# Substitutions in an antibody Fv against a streptococcal MmcQ/YjbR protein

The target is an MmcQ/YjbR family DNA-binding protein from Streptococcus: MKAQDKIEFCKEVGQSLPGAKVYFRDGWDCFYFDLEGKYFAMMGVDEDAYITLKNNPDKNEELRQVYSDVIRPGYYTSKKHWNSIDLHAEEITSNMLEQLIKESYNLVFATLTKKGIVCLKQMKL

The starting Fv, with heavy (HC) and light (LC) chains each numbered sequentially, is: VH: QVQLVQSGAEVKKPGASVKVSCKASGYDDDDDEIQWVRQAPGQGLEWMGEINLYNGKTEYTENFKDRVTMTRDTSTSTVYMELSSLRSEDTAVYYCARDYFGDRPNEFDTVWGQGTLVTVSS VL: DIQMTQSPSSLSASVGDRVTITCGASENIRRYLNWYQQKPGKAPKLLIYGASRLADGVPSRFSGSGSGTDFTLTISSLQPEDFATYYCQNTRSAPKTFGQGTKVEIK

Here is the predicted structure of the unmutated complex.
């Protein structure tokens, strides 16, 4: 898959998740993956086609060791909890991206307040 | 509220060492770097190095790597910067800084300590 | 080490003026650049992160642009509280070097 195809795939995965909204932020030039006002991903485009995702700190470190030129600590995020993944890299598959996006969503979902949980329930999920 | 509180001003003689502390409060965890930046009188900002509170990893500029040691105490959320073999040109305000990461858009900030004046004079 | 070069070193302006400050990096730092404001006797304050992202509580008259090696901070209508020194910082990799600063003075 080319980087542009991975960008569209990540948007589709993010949009499929309960209560998630994926939109482009003008001036920031990135896609923002929103769950009840909290982000679970940010994705650059073109030269900055990276997706920044939350994961378990031990898993983040493991991924950085295995994919040392491709997966890096997140920029402008907690380096412990967030990695940035280069979407140009061929070793980054759609199956891997789908799994990592869903894990980031689940971790952010776990931080929601009662108001956020009530809102998701009203969506008949 | 997040804040960084530094130790008080120091006066040192050439050849001595100084150890400046920086205590973080109001953060939920110890998961990122604390940077050290100095500013000589009338001069710009000079990045010295950083230490990660979580894993203790350090990065120093080449200028300081032989004279600077950064350490941490996770139990008090405090880092220390020790500069040895002081010279008169080391007279500066020493700042610590740490990023704050919010869960929402626009909640990112870089929080700075109040600064610690170190004066090196004979 | 990545060198950061600001231009101009100083400028004089009046309230209401549009002010533009530039920052050049010696190598590609993508969008990993911060802008700070500093007033005498105070610690720096973050204005812009990631080249163009406005920090919380910063007035919308401040804006940042650029990527790669060429970056710009713009103040669309200068206010009395904006007279200060401004710094850019490389945040792509350590050492996270600063530009030399740009002093904005009242005309």
């Amino acid at each position: 898959m080319k980087a542009q195809d991975k960008i569209e795939f990540c948007k589709e995965v993010g949009q499929s998740l309960p209560g998630a909204k994926v939109y482009f932020r003008d001036g920031w030039d990135c896609f923002y993956f929103d769950l009840e006002g909290k982000y679970f991903a940010m994705m650059g485009v073109d030269e900055d086609a990276y997706i920044t995702l939350k994961n378990n700190p031990d898993k983040n470190e493991e991924l950085r060791q295995v994919y040392s030129d491709v997966i890096r600590p997140g920029y402008y995020t907690s380096k412990k909890h967030w990695n940035s993944i280069d979407l140009h890299a061929e070793e980054i598959t759609s199956n891997m991206l789908e799994q990592l996006i869903k894990e980031s969503y689940n971790l952010v979902f776990a931080t929601l307040t009662k108001k956020g949980i009530v809102c998701l329930k009203q969506m008949k999920l | 509220q997040v804040q960084l509180v530094q130790s008080g001003a120091e006066v040192k003689k050439p050849g001595a060492s100084v150890k400046v502390s920086c205590k973080a409060s109001g953060y939920d965890d110890d998961d990122d770097e604390i940077q050290w930046v100095r500013q000589a009188p009338g001069q710009g900002l000079e990045w010295m190095g950083e230490i990660n509170l979580y894993n203790g990893k350090t990065e120093y500029t080449e200028n300081f790597k032989d004279r600077v040691t950064m350490t941490r105490d996770t139990s008090t959320s405090t880092v220390y910067m020790e500069l040895s073999s002081l010279r008169s040109e080391d007279t500066a305000v020493y700042y610590c800084a740490r990023d704050y990461f919010g869960d929402r858009p626009n909640e990112f900030d870089t929080v700075w300590g109040q600064g610690t004046l170190v004066t090196v004079s004979s | 080490d990545i060198q950061m070069t600001q231009s101009p070193s100083s400028l004089s302006a009046s309230v209401g003026d549009r002010v533009t400050i530039t920052c050049g990096a010696s190598e590609n730092i993508r969008r990993y650049l911060n802008w700070y404001q500093q007033k005498p006797g105070k610690a720096p304050k973050l204005l812009i992160y990631g080249a163009s992202r406005l920090a919380d509580g910063v007035p919308s008259r401040f804006s940042g642009s650029g990527s790669g090696t060429d970056f710009t901070l713009t103040i669309s209508s200068l206010q009395p509280e904006d007279f200060a020194t401004y710094y850019c910082q490389n945040t792509r990799s350590a050492p996270k070097t600063f530009g030399q600063g740009t002093k904005v003075e009242i005309k």

Every statement about binding derives from a prediction of the interface, so structures and outcomes alike are computed rather than measured.

## The loops facing target Lys80, Trp28 and Tyr75

Step 1 changes HC aspartate 31 to glutamate, LC arginine 53 to isoleucine and LC serine 93 to arginine, and predicted binding is stronger. In CDR-H1, Asp31 hydrogen-bonds to target Ser78 and lies against Lys80 and His81, whereas the longer glutamate forms a salt bridge with Lys80. In CDR-L2, Ile53 keeps the contact with target Trp28 and adds Gly27. LC position 93 has no stable partner before or after. None can be credited alone, and all three pass into the new incumbent.

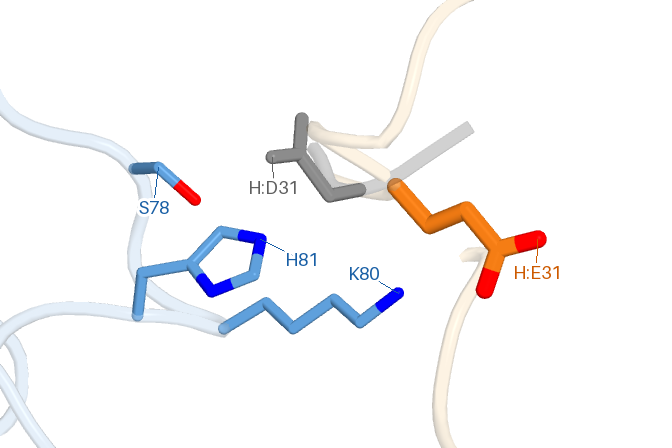
HC aspartate 31 to glutamate, with the old side chain gray, the new one orange and target Ser78, Lys80 and His81 blue. In every panel, a dashed line is a polar contact in that particular model; the text goes by what most predictions agree on, which may be fewer bonds.

Step 2, LC serine 52 to lysine, ranks about level with the incumbent. A hydrogen bond to the backbone of target Gly27 gives way to a salt bridge with target Asp29. LC Arg31 loses its own bridge to that aspartate, so the lysine probably just takes over an existing interaction. Serine stays.

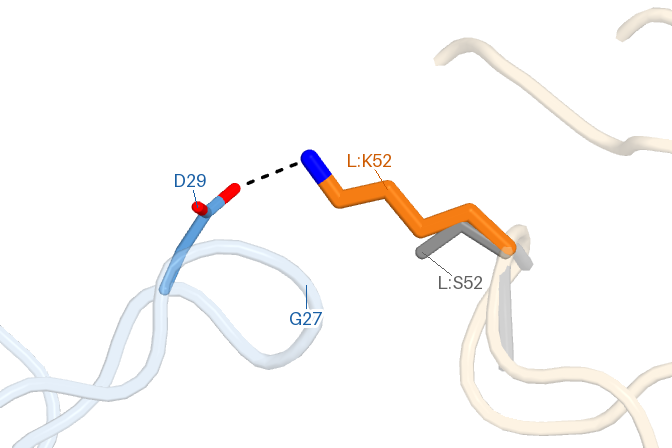
LC serine 52 to lysine, with target Gly27 and Asp29.

Step 3 combines HC aspartate 30 to glutamate, HC tyrosine 54 to glutamate and LC tyrosine 32 to glutamine, and underperforms in silico. HC position 30 loses target Ser78. HC Tyr54 rests on target Pro57 and Lys80 and hydrogen-bonds to Asp58; its replacement only pairs with Lys80, while HC Glu31 loses that pairing. LC Gln32 keeps target Tyr75 but not Tyr76. Removing two aromatic rings merely to relocate a salt bridge plausibly explains the decline.

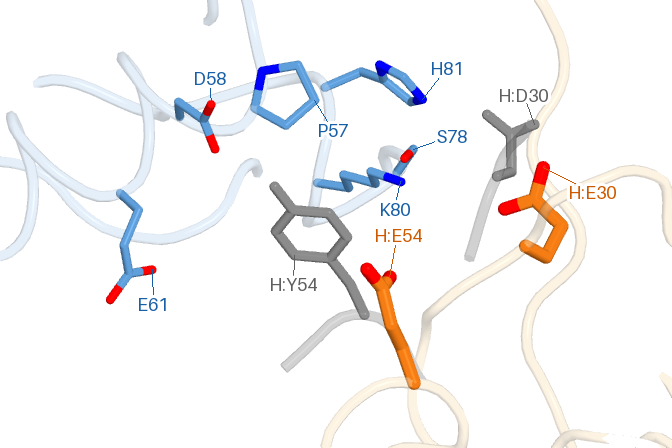
HC tyrosine 54 to glutamate and aspartate 30 to glutamate, with target residues including Pro57, Asp58, Ser78 and Lys80.

In step 4, LC arginine 92 to phenylalanine leaves predicted binding essentially unchanged. Both residues lie against target Tyr75 from CDR-L3, although a backbone hydrogen bond to it disappears with phenylalanine. The positive charge appears dispensable here, but the incumbent is retained.

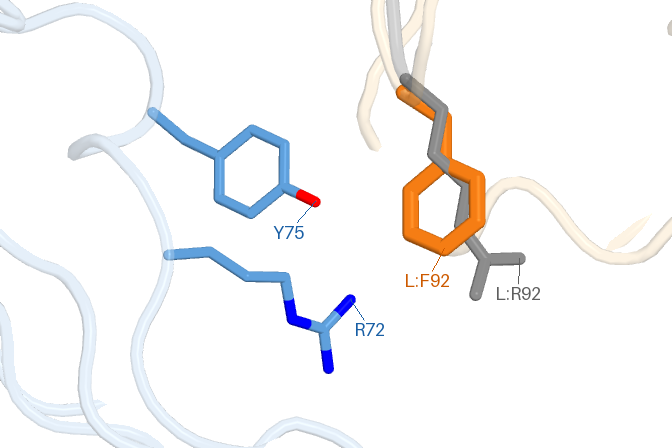
LC arginine 92 to phenylalanine, with target Arg72 and Tyr75.

## CDR-H3, CDR-H1 and the surroundings of target Tyr76

Step 5 changes HC arginine 104 to leucine, LC asparagine 28 to aspartate, LC leucine 33 to isoleucine and LC glycine 50 to asparagine; the design ranks worse. HC Arg104 hydrogen-bonds to the backbone of target Gly37, which leucine only grazes, and HC Gly102 and Asp103 lose their backbone bonds to target Tyr39. LC position 28 gives up a marginal contact with target Glu47, while LC positions 33 and 50 keep their backbone bonds to target Tyr76. The losses point toward CDR-H3, though no substitution is isolated.

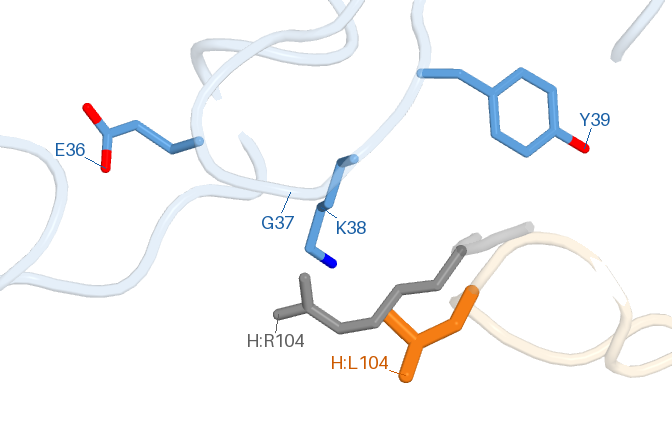
HC arginine 104 to leucine, with target Glu36, Gly37, Lys38 and Tyr39.

With HC phenylalanine 108 to leucine in step 6, predicted binding is far weaker. Leucine still touches target Tyr76, but elsewhere the links from HC Asp30 to target Ser78, HC Glu31 to target Lys80 and HC Gly102 to target Tyr39 are lost. The broad, flat ring may position the tyrosine and neighbouring loops in a way that a smaller, branched side chain cannot.

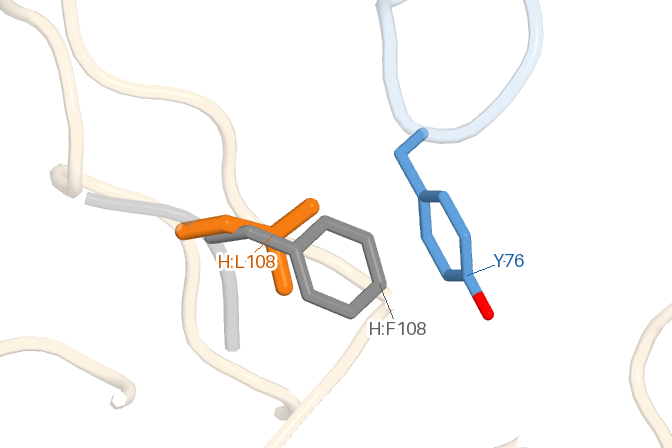
HC phenylalanine 108 to leucine, with target Tyr76.

Step 7, HC aspartate 30 to threonine, ranks worse. Aspartate sits against target Ser78, whereas threonine finds no lasting partner, and a new contact between HC Pro105 and target Tyr39 does not compensate. Either the shape or the charge of aspartate could matter.

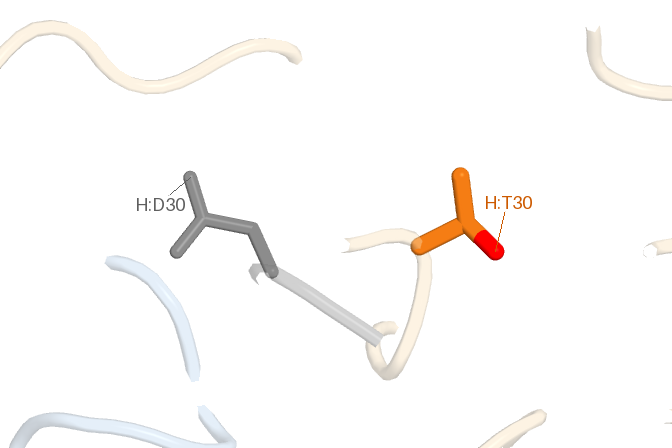
HC aspartate 30 to threonine, with the old binder superposed on the new pose and no target residue near enough to draw.

Step 8 changes HC arginine 104 to aspartate and underperforms the incumbent in silico. The residue leaves target Gly37 for Tyr39, and the binder shifts. HC Tyr54 exchanges its hydrogen bond to target Asp58 for bonds to Glu61 and Arg64, while HC Glu31 loses its bridge to target Lys80 and HC Asp32 its packing against target Lys79. In this background the move seems to cost more than it returns.

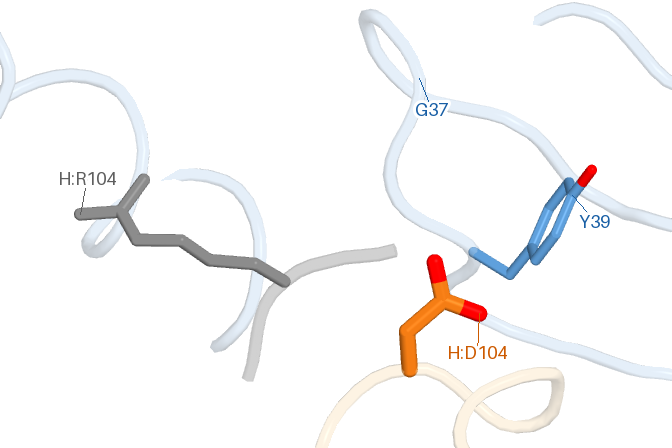
HC arginine 104 to aspartate, with target Gly37 and Tyr39 and the old binder superposed on the new pose.

Step 9 brings together HC phenylalanine 101 to histidine, LC serine 52 to tyrosine, LC isoleucine 53 to glutamate and LC threonine 91 to isoleucine. Predicted binding is weaker. HC His101 keeps target Tyr76 and Thr77 but not Ser78. Both CDR-L2 replacements touch target Trp28 and abandon Gly27. LC Ile91 lies against target Tyr75 and Tyr76 but lacks the hydroxyl through which threonine bonds to the latter. That lost bond is one plausible cause among several.

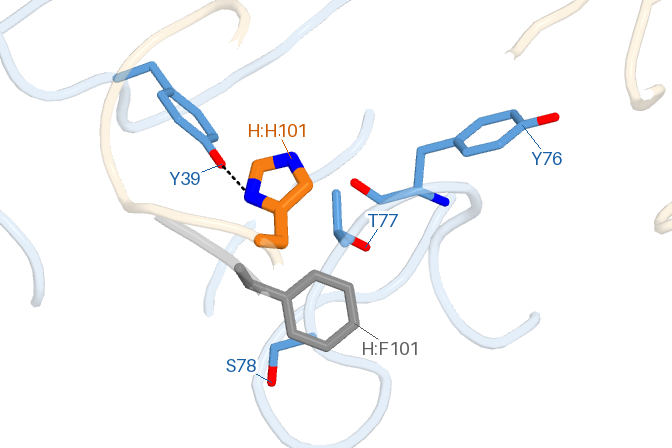
HC phenylalanine 101 to histidine, with target Tyr39, Tyr76, Thr77 and Ser78.

Step 10 alters the HC alone, changing aspartate 32 to tryptophan, aspartate 103 to glycine, arginine 104 to histidine and phenylalanine 108 to methionine, and ranks far worse. In the incumbent, HC Asp32 engages target Ser78 and Lys79, and the three CDR-H3 residues cover target Gly37, Lys38, Tyr39 and Tyr76. The variant cannot be placed reliably on the target, so there are no new contacts to interpret.

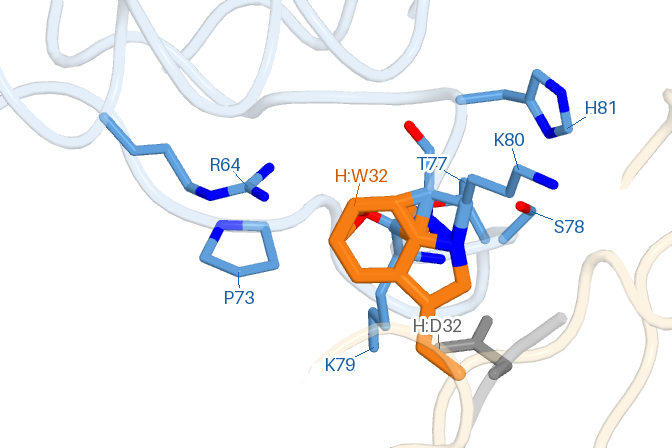
HC aspartate 32 to tryptophan, with target residues including Ser78, Lys79 and Lys80.

In step 11, HC aspartate 30 to leucine weakens predicted binding. Like threonine, leucine loses target Ser78 and gains nothing in its place, suggesting that hydrophobic bulk is of little use here. Contacts with target Gly27, Trp28 and Gly37 also lapse elsewhere.

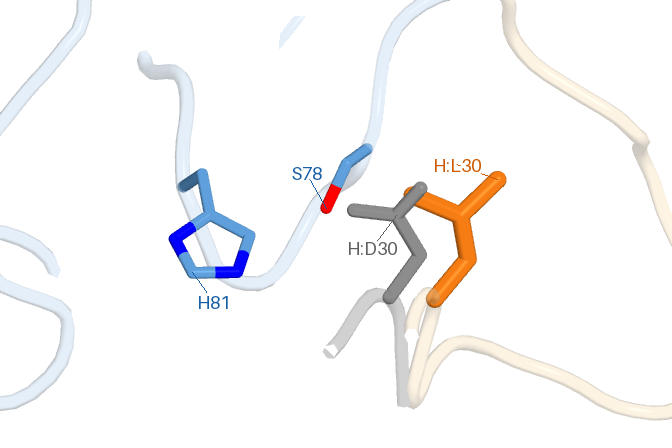
HC aspartate 30 to leucine, with target Ser78 and His81.

Step 12, HC phenylalanine 108 to proline, underperforms by a wide margin in silico. The position no longer holds target Tyr76, and CDR-H1 loses contacts with target Ser78, Lys79 and Lys80, although HC Pro105 gains some. Proline may also distort the backbone, but the leucine result suggests that losing the ring is damaging in itself. The step 1 design remains the incumbent.

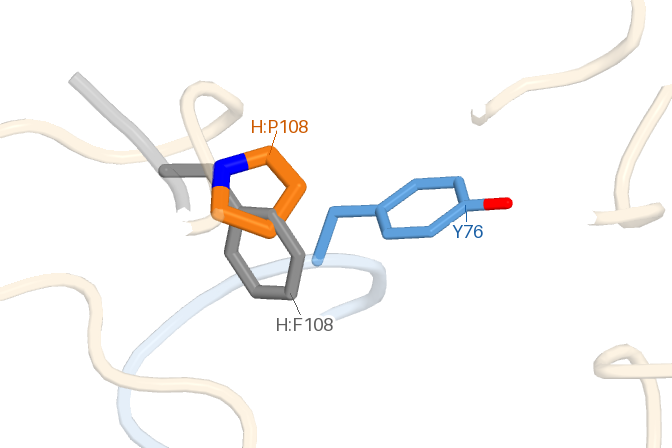
HC phenylalanine 108 to proline, with target Tyr76.

## Along the target loop from Tyr75 to His81

Step 13 changes HC glutamate 33 to threonine, HC asparagine 52 to tyrosine, HC arginine 104 to aspartate and LC arginine 30 to isoleucine, and outperforms the incumbent in silico. HC Thr33 gives up a salt bridge with target Lys79, but HC Tyr52 now lies against that lysine and Pro73, where asparagine has no stable contact. LC Ile30 loses a salt bridge with target Asp48 while touching both it and Glu47. The binder shifts, with HC Asp104 against target Tyr39, HC Asp30 paired with target Lys80 and HC Glu31 bonded to target His81.

Because HC Asp104 alone ranks worse, the accompanying substitutions must either outweigh or complement it, perhaps through the new tyrosine steadying the shifted pose. All four are carried forward.

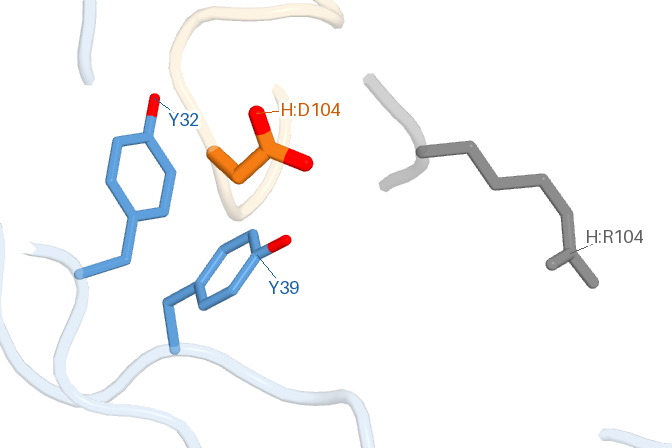
HC arginine 104 to aspartate, with target Tyr32 and Tyr39 and the old binder superposed on the new pose.

Step 14, HC aspartate 30 to serine, ranks worse than this new incumbent. The short, neutral serine cannot replace the salt bridge with target Lys80 and makes no persistent contact. Aspartate thus appears preferred in both poses, although its partner differs.

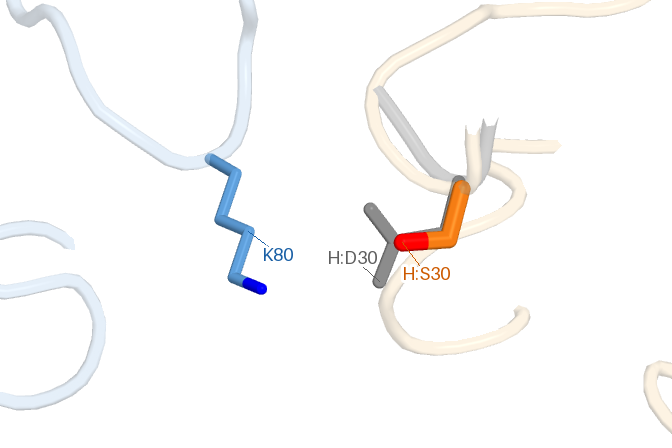
HC aspartate 30 to serine, with target Lys80.

In step 15, HC phenylalanine 101 to tyrosine strengthens predicted binding and joins the incumbent. The ring stays against target Tyr76, Thr77 and Lys79 but leaves Ser78, and the added hydroxyl shows no hydrogen bond to the target. Its own contacts therefore do not explain the gain. The effect may be indirect: HC Pro105 gains a backbone hydrogen bond to target Trp28, which LC Tyr32 now also touches, although HC Asn106 loses its bond to that tryptophan and HC Asp103 its bridge to target Lys38.

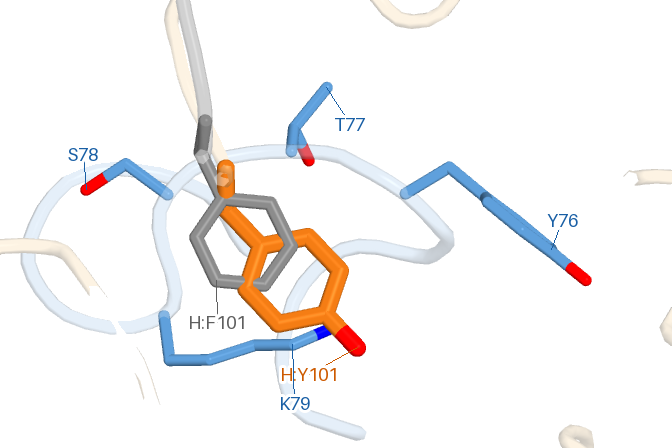
HC phenylalanine 101 to tyrosine, with target Tyr76, Thr77, Ser78 and Lys79.

Step 16, LC leucine 33 to glutamine, makes no appreciable difference to the ranking. Either residue only brushes target Tyr76, which probably explains the tolerance, and leucine stays.

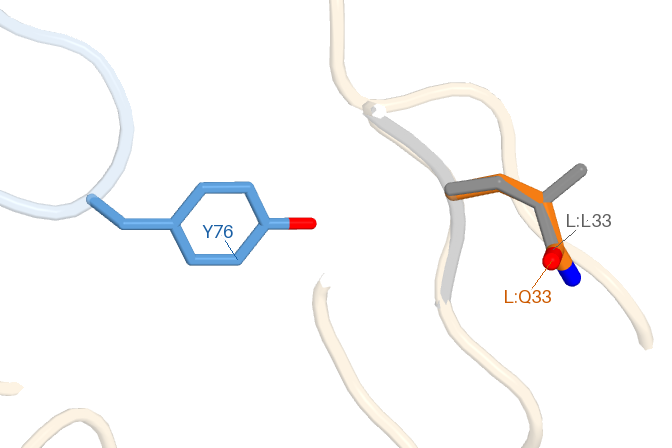
LC leucine 33 to glutamine, with target Tyr76.

## The interface as a whole

The best design is that of step 15, which ranks far better than the start and has a confidently predicted interface. It carries HC Glu31, Thr33, Tyr52, Tyr101 and Asp104 with LC Ile30, Ile53 and Arg93: VH: QVQLVQSGAEVKKPGASVKVSCKASGYDDDEDTIQWVRQAPGQGLEWMGEIYLYNGKTEYTENFKDRVTMTRDTSTSTVYMELSSLRSEDTAVYYCARDYYGDDPNEFDTVWGQGTLVTVSS VL: DIQMTQSPSSLSASVGDRVTITCGASENIIRYLNWYQQKPGKAPKLLIYGASILADGVPSRFSGSGSGTDFTLTISSLQPEDFATYYCQNTRRAPKTFGQGTKVEIK

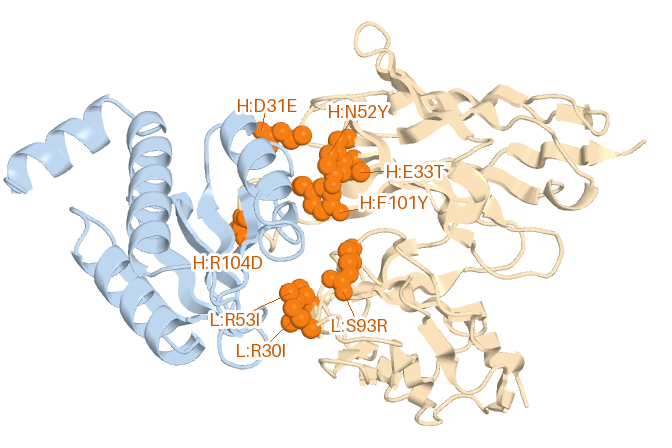
The final complex, with the target pale blue, the binder pale orange and side chains that differ from the start as orange spheres.

The predictions favor a binder that surrounds target Tyr76 with aromatic rings, from HC Phe108 and Tyr101 and LC Tyr32 and Tyr49, and offers it hydrogen bonds from LC Asn34, Thr91 and the Gly50 backbone. Single substitutions support phenylalanine at HC 108, tyrosine at HC 101 and, opposite target Lys80, aspartate at HC 30.

With less direct evidence, they favor tyrosines at HC 52 and 54 along target Lys79 and Lys80, glutamate at HC 31 beside target His81, and isoleucines at LC 30 and 53 against target Asp48 and Trp28, respectively. The modelled interface also includes HC Pro105 against target Trp28, and salt bridges from HC Asp103 to target Lys54 and LC Arg31 to target Asp29.

The predictions disfavor removing the ring at HC 108, placing a neutral residue at HC 30, or introducing aspartate at HC 104 on its own. New charges that merely take over a neighbour's salt bridge show no computed advantage.